Substitutions in a helical minibinder against a Bacteroidaceae plasmid mobilization protein

Target sequence: MKTENENKRTKRKEIQFSEAEYTAIEKKANAARLSVAAFIREAALGKELSAALTIEESERMKRTANISYKMQVNLNQIARLANIHGLPFVMDAIREYINRANEYFKTGTWREMDLSAYEFEQKQREQLAAKVRELQEKNTELQKAAANYYLYTAVSIR

Starting binder sequence: MSDKEEVLEQLKQFRKKMFKHFDKDIKSFSGPDKHDPVYKFYKDIFNSFDDFLEDLVEKMEKIE

The predicted pose of the binder on its target:
């Protein structure tokens, strides 16, 4: 972190490594074509460091990164809905996520989910289910009243 | 079987399939000096998903 007007590197820190740690770091720095110091600095600043890749390998990693990002966005949206509405609210979304992920493993294609549409539709389904339960309770009450009337009428004729 | 038990099993199978898929992709890269950066790339992606999967499995196992 530099807040001054200059980009000169003036800060030092001595860090000790085991032989195994240093060998592993040196291997990674060499693969990235960086000095060990430069590699450590770039890694600590959060920069993506990759070995020299063929163009085809680089394009495959870019596609994987893009798809993984889209899959993570949908998963975060499901997690957000679970936090807002409870885990049962998102059970069907989890099933669909898994189905689309399995499709991705086979085809290399991720079909992005629309979790805003899911939330709207799921709220409507829950409201409809509540209304159905209300009507079923009313129907049960009417059936009991009808049965009681029939029993009364049959007993009265006797 | 219950819907909860079905989804739990699917989540556990999904985790295994994701690991196998990434392992297959890692092995498709050439050169031994590329292994550590490629492994780190896929490890970071897998760990990001695994954190969410473990949390979901735990929460679902508590649902009665």
């Amino acid at each position: 972190m530099k807040t001054e007007n200059e980009n000169k590197r003036t800060k030092r820190k001595e860090i000790q490594f085991s032989e195994a740690e240093y060998t592993a770091i040196e291997k990674k720095a060499n693969a990235a074509r960086l000095s060990v110091a430069a590699f450590i600095r770039e890694a600590a600043l959060g920069k993506e460091l990759s070995a020299a890749l063929t163009i085809e390998e680089s394009e495959r990693m870019k596609r994987t990164a893009n798809i993984s990002y889209k899959m993570q966005v949908n998963l975060n949206q499901i997690a957000r809905l679970a936090n807002i509405h409870g885990l049962p609210f998102v059970m069907d979304a989890i099933r669909e996520y898994i189905n689309r992920a399995n499709e991705y493993f086979k085809t290399g294609t991720w079909r992005e989910m629309d979790l805003s549409a899911y939330e709207f539709e799921q709220k409507q389904r829950e409201q409809l289910a509540a209304k159905v339960r209300e009507l079923q309770e009313k129907n049960t009450e009417l059936q009991k009243a009808a049965a009681n009337y029939y029993l009364y009428t049959a007993v009265s004729i006797r | 079987m219950s819907d909860k038990e079905e989804v739990l099993e699917q989540l556990k199978q999904f985790r295994k399939k994701m690991f196998k898929h990434f392992d297959k992709d890692i092995k498709s890269f050439s050169g031994p000096d590329k292994h550590d950066p490629v492994y780190k790339f896929y490890k970071d992606i897998f760990n990001s998903f695994d954190d969410f999967l473990e949390d979901l499995v735990e929460k679902m196992e508590k649902i009665e």

The site on this plasmid mobilization protein is mostly helical. One stretch runs from target E57 to A79, preceded by a loop containing A52 and L53, and another runs from L87 to F105. Both offer nonpolar side chains, such as M61, L75, I94, I98 and F105, with charged groups at E57, R60 and R95. The binder has two helices joined by a loop. Its first helix lies mainly along target M91 to F105, its loop sits near E57 and R60, and its second helix follows M61 to A79 before reaching L87.

All structures here are computed, as is every verdict on whether binding improves, weakens or holds steady. Each design is compared with its parent, the best design up to that point, beginning with the starting binder. Substitutions are always in the binder.

1. Three substitutions, F to Q at position 29, K to L at position 34 and K to Q at position 59, are together predicted to be severely damaging. In the parent's loop, F29 rests against target E57, R60 and M61, while K34 lies beside A51 and L53, hydrogen bonds to the backbone of A52 and pairs with E57. Binder K59, in the second helix, only grazes target N83 and L87. The new design cannot be placed reliably on the target. Replacing an aromatic ring with a polar amide may loosen the loop's hold, but the three effects cannot be separated, and none of the substitutions is kept.

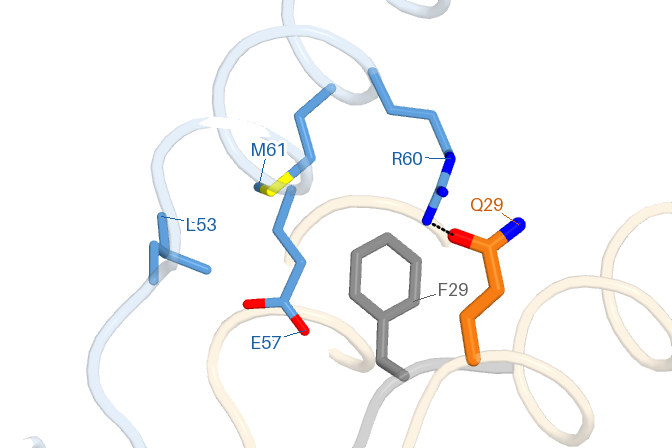
F to Q at binder position 29 near target L53, E57, R60 and M61, with the old side chain gray, the new one orange and target residues blue. Only one of the repeated predictions is pictured each time, with dashes for its possible hydrogen bonds; only those that persist from model to model count as bonds in the text.

2. Changing I to F at position 63 is predicted to be tolerated, leaving the design about level with its parent. Near the end of the second helix, I63 touches target L87. The larger ring keeps that contact and reaches P88, and elsewhere binder V38 settles against target M61. This edge of the site seems to have room for a bigger hydrophobic group without rewarding it, so the parent stands.

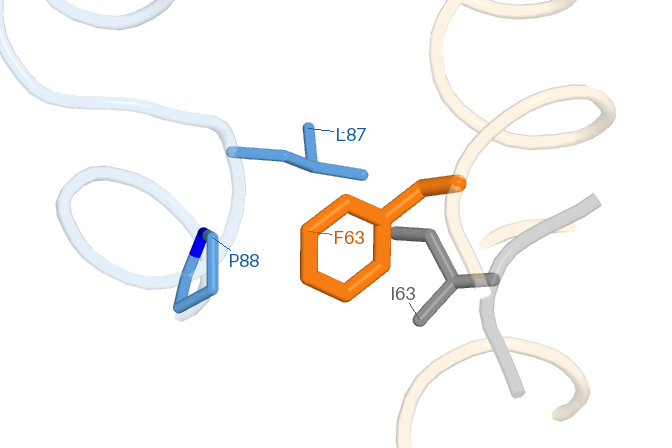
I to F at binder position 63, with target L87 and P88.

3. V to A at position 38 is predicted to be severely damaging. This residue, early in the second helix, only brushes target L53 and M61 in the parent. Alanine retains a faint contact with M61, and binder F49 loses touch with target S68. These small changes hardly account for so large an effect. The branched valine may help seat the helix or support the neighboring loop, and it is retained.

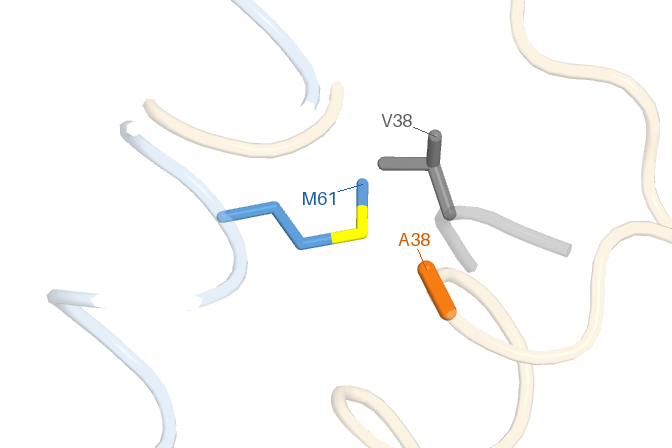
V to A at binder position 38 beside target M61, with the old binder overlaid on the new pose.

4. With S to A at position 28, the predicted effect is severely damaging. S28 ends the first helix and hydrogen bonds to target R60. Alanine lacks the hydroxyl needed for that side-chain bond, and the design has no dependable modelled position on the target. Because this substitution stands alone, it suggests that a polar group here matters, whether for holding R60 or for shaping the turn into the loop. Serine stays.

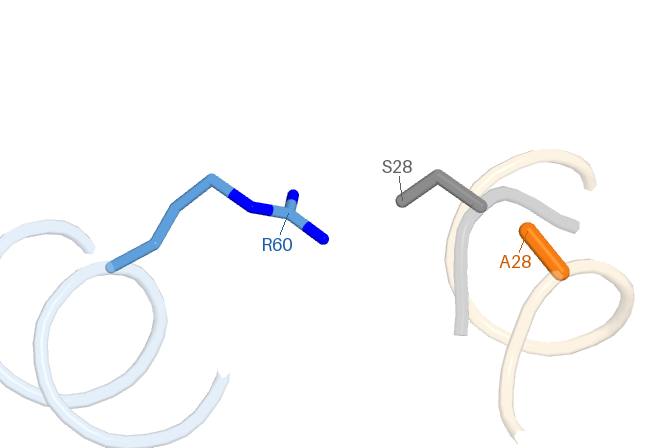
S to A at binder position 28, with target R60.

5. F to S at position 52 is predicted to be tolerated, with no appreciable change. In the second helix, F52 covers target L75, N76 and A79, whereas serine reaches only L75. Binder L53 now also meets L75, and binder H21 hydrogen bonds to target Y104. Against these gains, binder F14 leaves target I98 and binder S30 loses its hydrogen bonds to E57. The gains may offset the losses, making this ring more dispensable than it looks. The parent is unchanged.

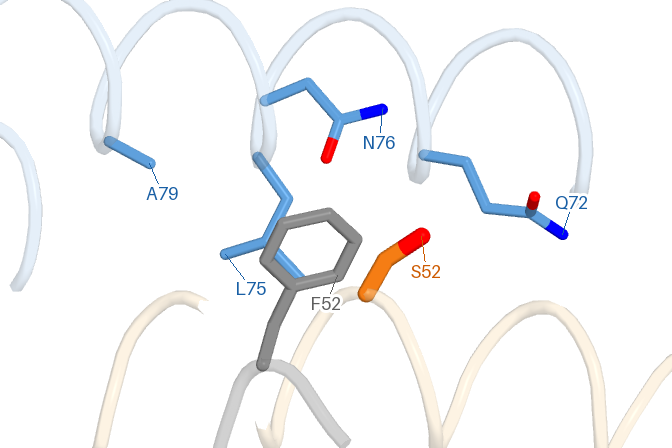
F to S at binder position 52, with target Q72, L75, N76 and A79.

6. Combining H to F at position 21, S to K at position 30 and I to L at position 45 is predicted to be plainly damaging. In the first helix, F21 adds target Y104 to the F105 contact made by histidine, and in the second, L45 meets S68 as isoleucine did. In the loop, K30 gives up the hydrogen bonds from S30 to target E57 and finds no lasting partner. Binder D25 gains a salt bridge to R60 and binder L53 reaches L75, but F41 leaves target T64. Design 5 loses the same hydrogen bonds without net harm, so their loss is an incomplete explanation. The combination is dropped.

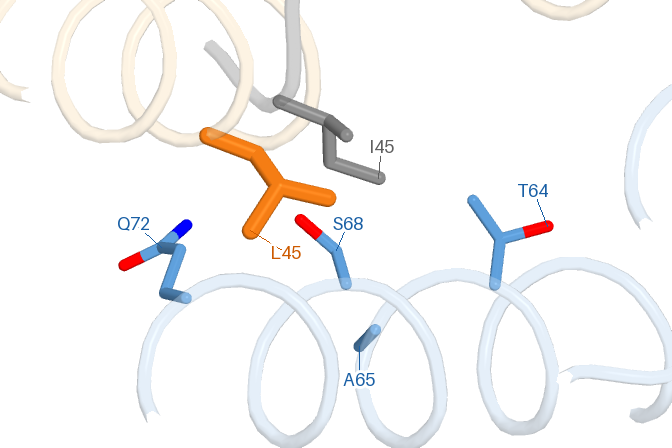
I to L at binder position 45, with target T64, A65, S68 and Q72.

7. On its own, F to L at position 29 is predicted to be plainly damaging. Leucine contacts target L53 and E57 but no longer reaches R60 or M61. Binder V38 and Y42 close in on M61 and D25 pairs with R60, while F41 loses target T64. Hydrophobic character alone therefore seems insufficient: a broad, flat ring probably spans the arginine and methionine side chains better than a branched chain can. This reading also fits the glutamine in design 1, and F29 remains.

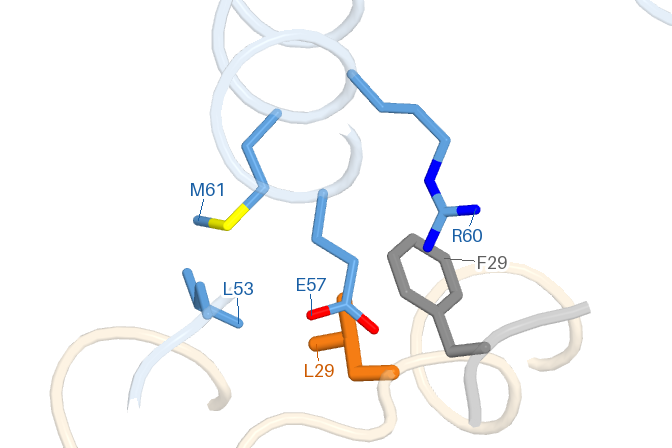
F to L at binder position 29, with target L53, E57, R60 and M61.

8. The design with H to W at position 21, D to Q at position 25 and Y to R at position 42 is predicted to be severely damaging to binding. In the parent, H21 lies against target F105, D25 is at the margin of T64, and Y42 leans on T64 from the second helix. No trustworthy complex emerges after the substitutions. They add bulk and shift charge in the positive direction near target R60, either of which could be unfavorable, but no single cause is established. All three are discarded.

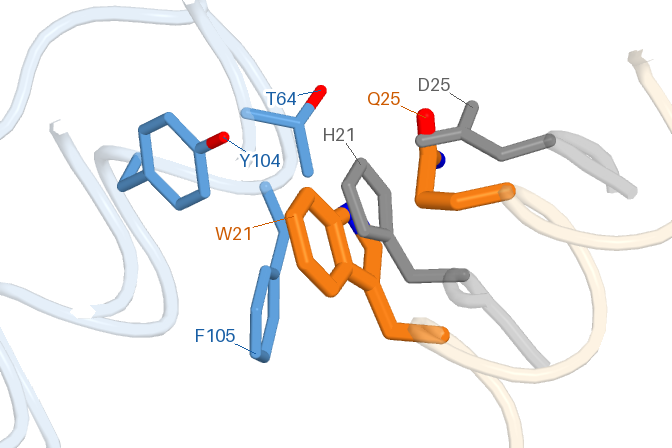
H to W at binder position 21 and D to Q at position 25, with target T64, Y104 and F105.

9. K to A at position 17, Y to L at position 42 and F to H at position 49 are jointly predicted to be severely damaging. The shorter A17 and L42 keep only a tenuous hold on target F105 and T64, respectively. F49, midway along the second helix, normally fits among target S68, M71, Q72 and L75. Histidine loses L75 but forms hydrogen bonds to Q72 and Y97. Binder F41 also loses T64, while D25 gains R60 and V38 gains M61. The new polar contacts apparently do not repay the reduced nonpolar packing, though position 49 cannot take the blame alone. The parent is retained.

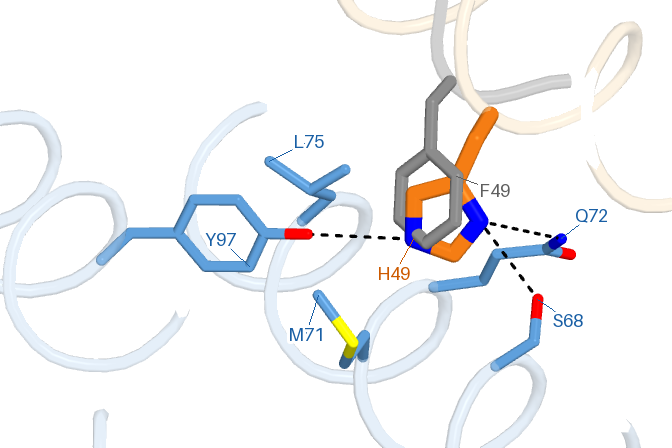
F to H at binder position 49, with target S68, M71, Q72, L75 and Y97.

10. Severe damage is predicted for F to L at position 29 combined with F to Y at position 52 and L to R at position 56. L29 keeps only target R60. Y52 trades A79 for Q72 and hydrogen bonds to N76, while R56, in the second helix, abandons leucine's partner I94 for L75 and its own hydrogen bond to N76. The whole binder shifts, and among other changes D3 loses its salt bridge to target R95 and F14 loses I98. Leucine at position 29 is already costly alone, and a charged residue probably suits the I94 surface poorly. None is carried forward.

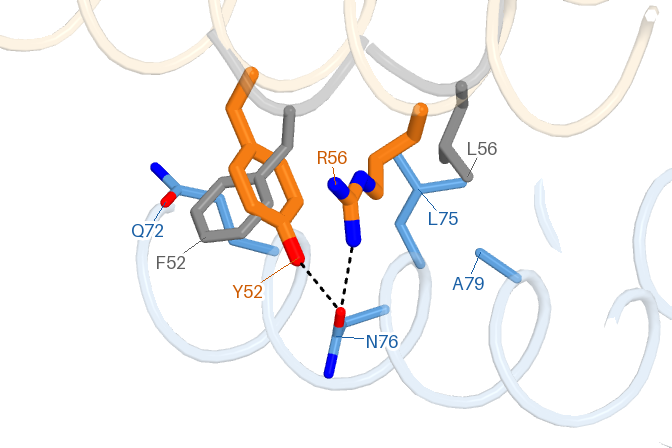
F to Y at binder position 52 and L to R at position 56, with target Q72, L75, N76 and A79 and the old binder overlaid on the new pose.

11. K to L at position 17, H to Y at position 21 and M to L at position 60 give a predicted result that is plainly damaging. L17 still touches target F105, Y21 touches both Y104 and F105, and L60, late in the second helix, keeps methionine's partners L87 and M91. The only contact lost is a hydrogen bond from binder S30 to target E57, so the contacts do not explain the decline well. As in design 6, a larger ring at position 21 reaches Y104 without the design benefiting. The parent stays in place.

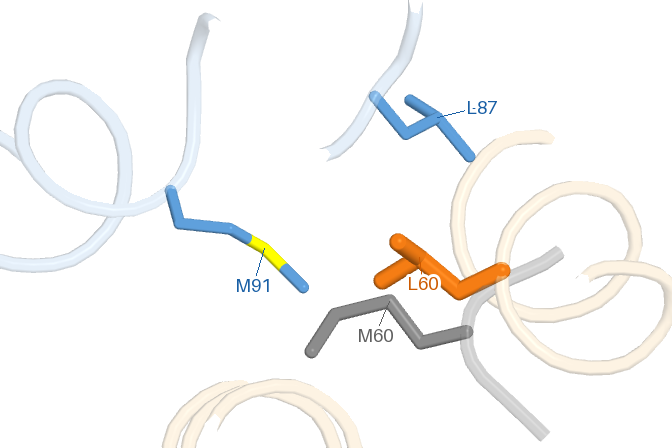
M to L at binder position 60, with target L87 and M91.

12. Together, S to D at position 28, K to W at position 34 and P to V at position 37 are predicted to be plainly damaging. D28 turns the hydrogen bond with target R60 into a salt bridge, and binder D25 adds a backbone hydrogen bond to the same arginine. W34 lies along target A51, A52 and L53 but lacks lysine's polar bonds. At the start of the second helix, V37 loses proline's contact with target S50. Removing proline may also make this junction less rigid, although that is not tested separately. The set is not adopted.

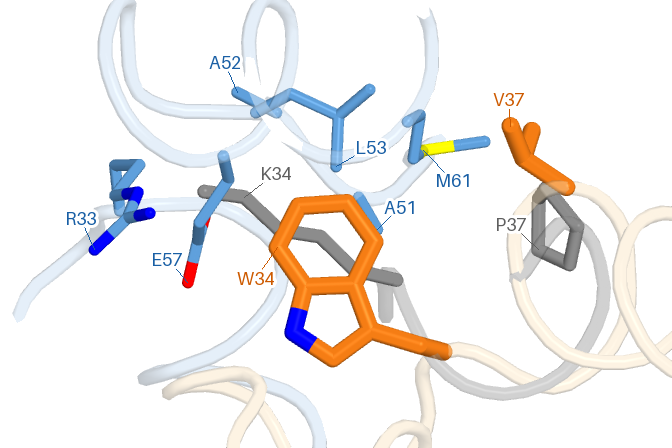
K to W at binder position 34 and P to V at position 37, with target residues including A51, A52, L53 and E57 and the old binder overlaid on the new pose.

13. The combination of L to I at position 11, K to E at position 17 and K to Y at position 34 is predicted to be plainly advantageous. In the first helix, I11 keeps target I94 but loses I98, and E17 only skims N102 and F105, where lysine rested against F105. Y34 makes no persistent target contact, giving up even the salt bridge to E57. The contacts thus offer no explanation for the gain. Removing two lysines may improve the binder's charge balance, but no substitution can be credited individually. This design becomes the parent, and all three are carried forward.

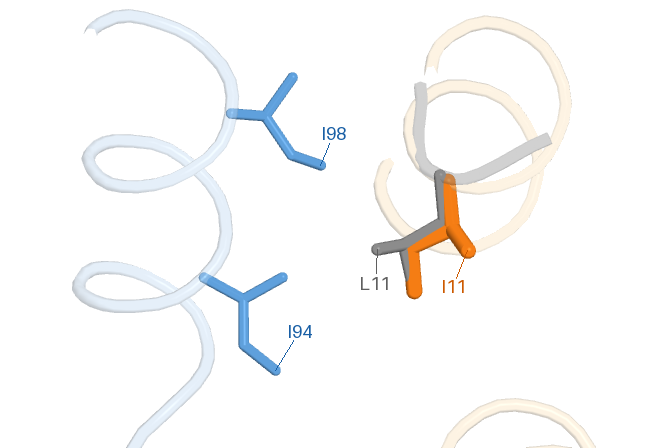
L to I at binder position 11, with target I94 and I98.

14. In the new parent, F to K at position 14, F to Y at position 52 and L to K at position 56 are predicted to be severely damaging. Before substitution, F14 in the first helix nestles among target I98, A101 and F105, F52 covers L75 and A79, and L56 meets I94. Afterward, the binder has no convincing placement. Burying a charged amine against nonpolar groups is costly, so the two lysines are likelier causes than the added hydroxyl at position 52, a position that accepts serine in design 5. The parent is kept.

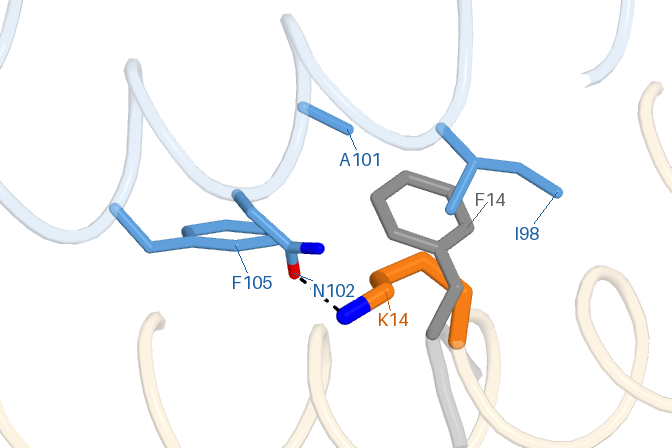
F to K at binder position 14, with target I98, A101, N102 and F105.

15. Binding is predicted to suffer severe damage from F to L at position 14, V to A at position 38 and L to A at position 56. L14 keeps target A101 and F105 but exchanges I98 for Y97. A38 is left with marginal contacts where valine now rests on M61, and A56 no longer reaches I94. Binder F41, F49 and F52 lose target T64, L75 and A79, respectively, although E17, D25 and Y42 gain contacts. Smaller side chains seem to leave the interface underfilled. Since alanine at position 38 is severely damaging alone, the cost of the other two is uncertain. All are set aside.

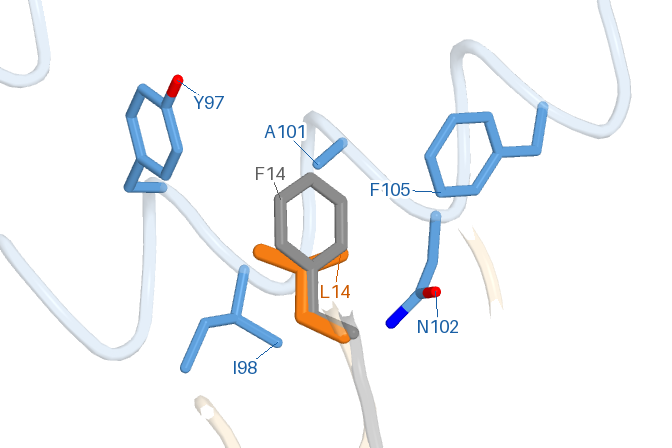
F to L at binder position 14, with target Y97, I98, A101, N102 and F105 and the old binder overlaid on the new pose.

16. F to Y at position 22 is predicted to be plainly advantageous. Neither ring, in the first helix, makes a sustained contact with the target, so the interface gives no direct explanation. The added hydroxyl might improve the binder's own packing or favor a conformation suited to the site. The substitution is kept, and this design becomes the parent.

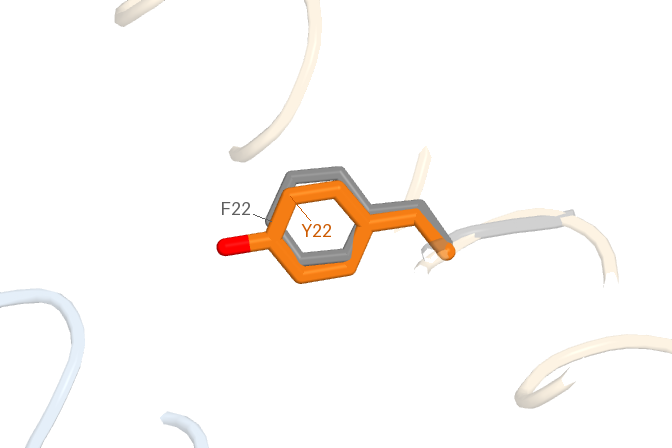
F to Y at binder position 22, with no target residue near enough to be drawn.

Design 16 is the best overall, with better predicted binding than the starting binder and a confidently modelled interface. It carries L to I at position 11, K to E at position 17, F to Y at position 22 and K to Y at position 34.

Final binder sequence: MSDKEEVLEQIKQFRKEMFKHYDKDIKSFSGPDYHDPVYKFYKDIFNSFDDFLEDLVEKMEKIE

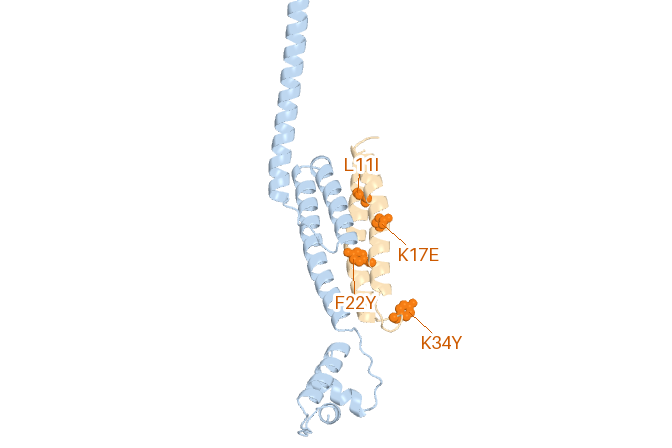
The whole final complex, with the target pale blue, the binder pale orange and the side chains that differ from the start as orange spheres.

For this target, the predictions favor a continuous nonpolar face with polar contacts toward its ends. The best evidence, from single substitutions, supports a hydroxyl at binder position 28 facing target R60, an aromatic ring at 29 across E57, R60 and M61, and valine rather than alanine at 38 near M61. Tyrosine is favored at 22, away from the interface. Combined substitutions suggest, less firmly, keeping large hydrophobic residues at 14 against target I98, A101 and F105, at 49 against M71 and L75, and at 56 against I94. The final model also has binder F41 on target M61, T64 and A65, S30 hydrogen bonded to E57, and acidic D3 and E6 paired with R95. Positions 52 and 63 allow some latitude. The predictions argue against shrinking the main hydrophobic side chains, placing charges on the nonpolar patches, and trading packing for hydrogen bonds on the assumption that more contacts make a better design.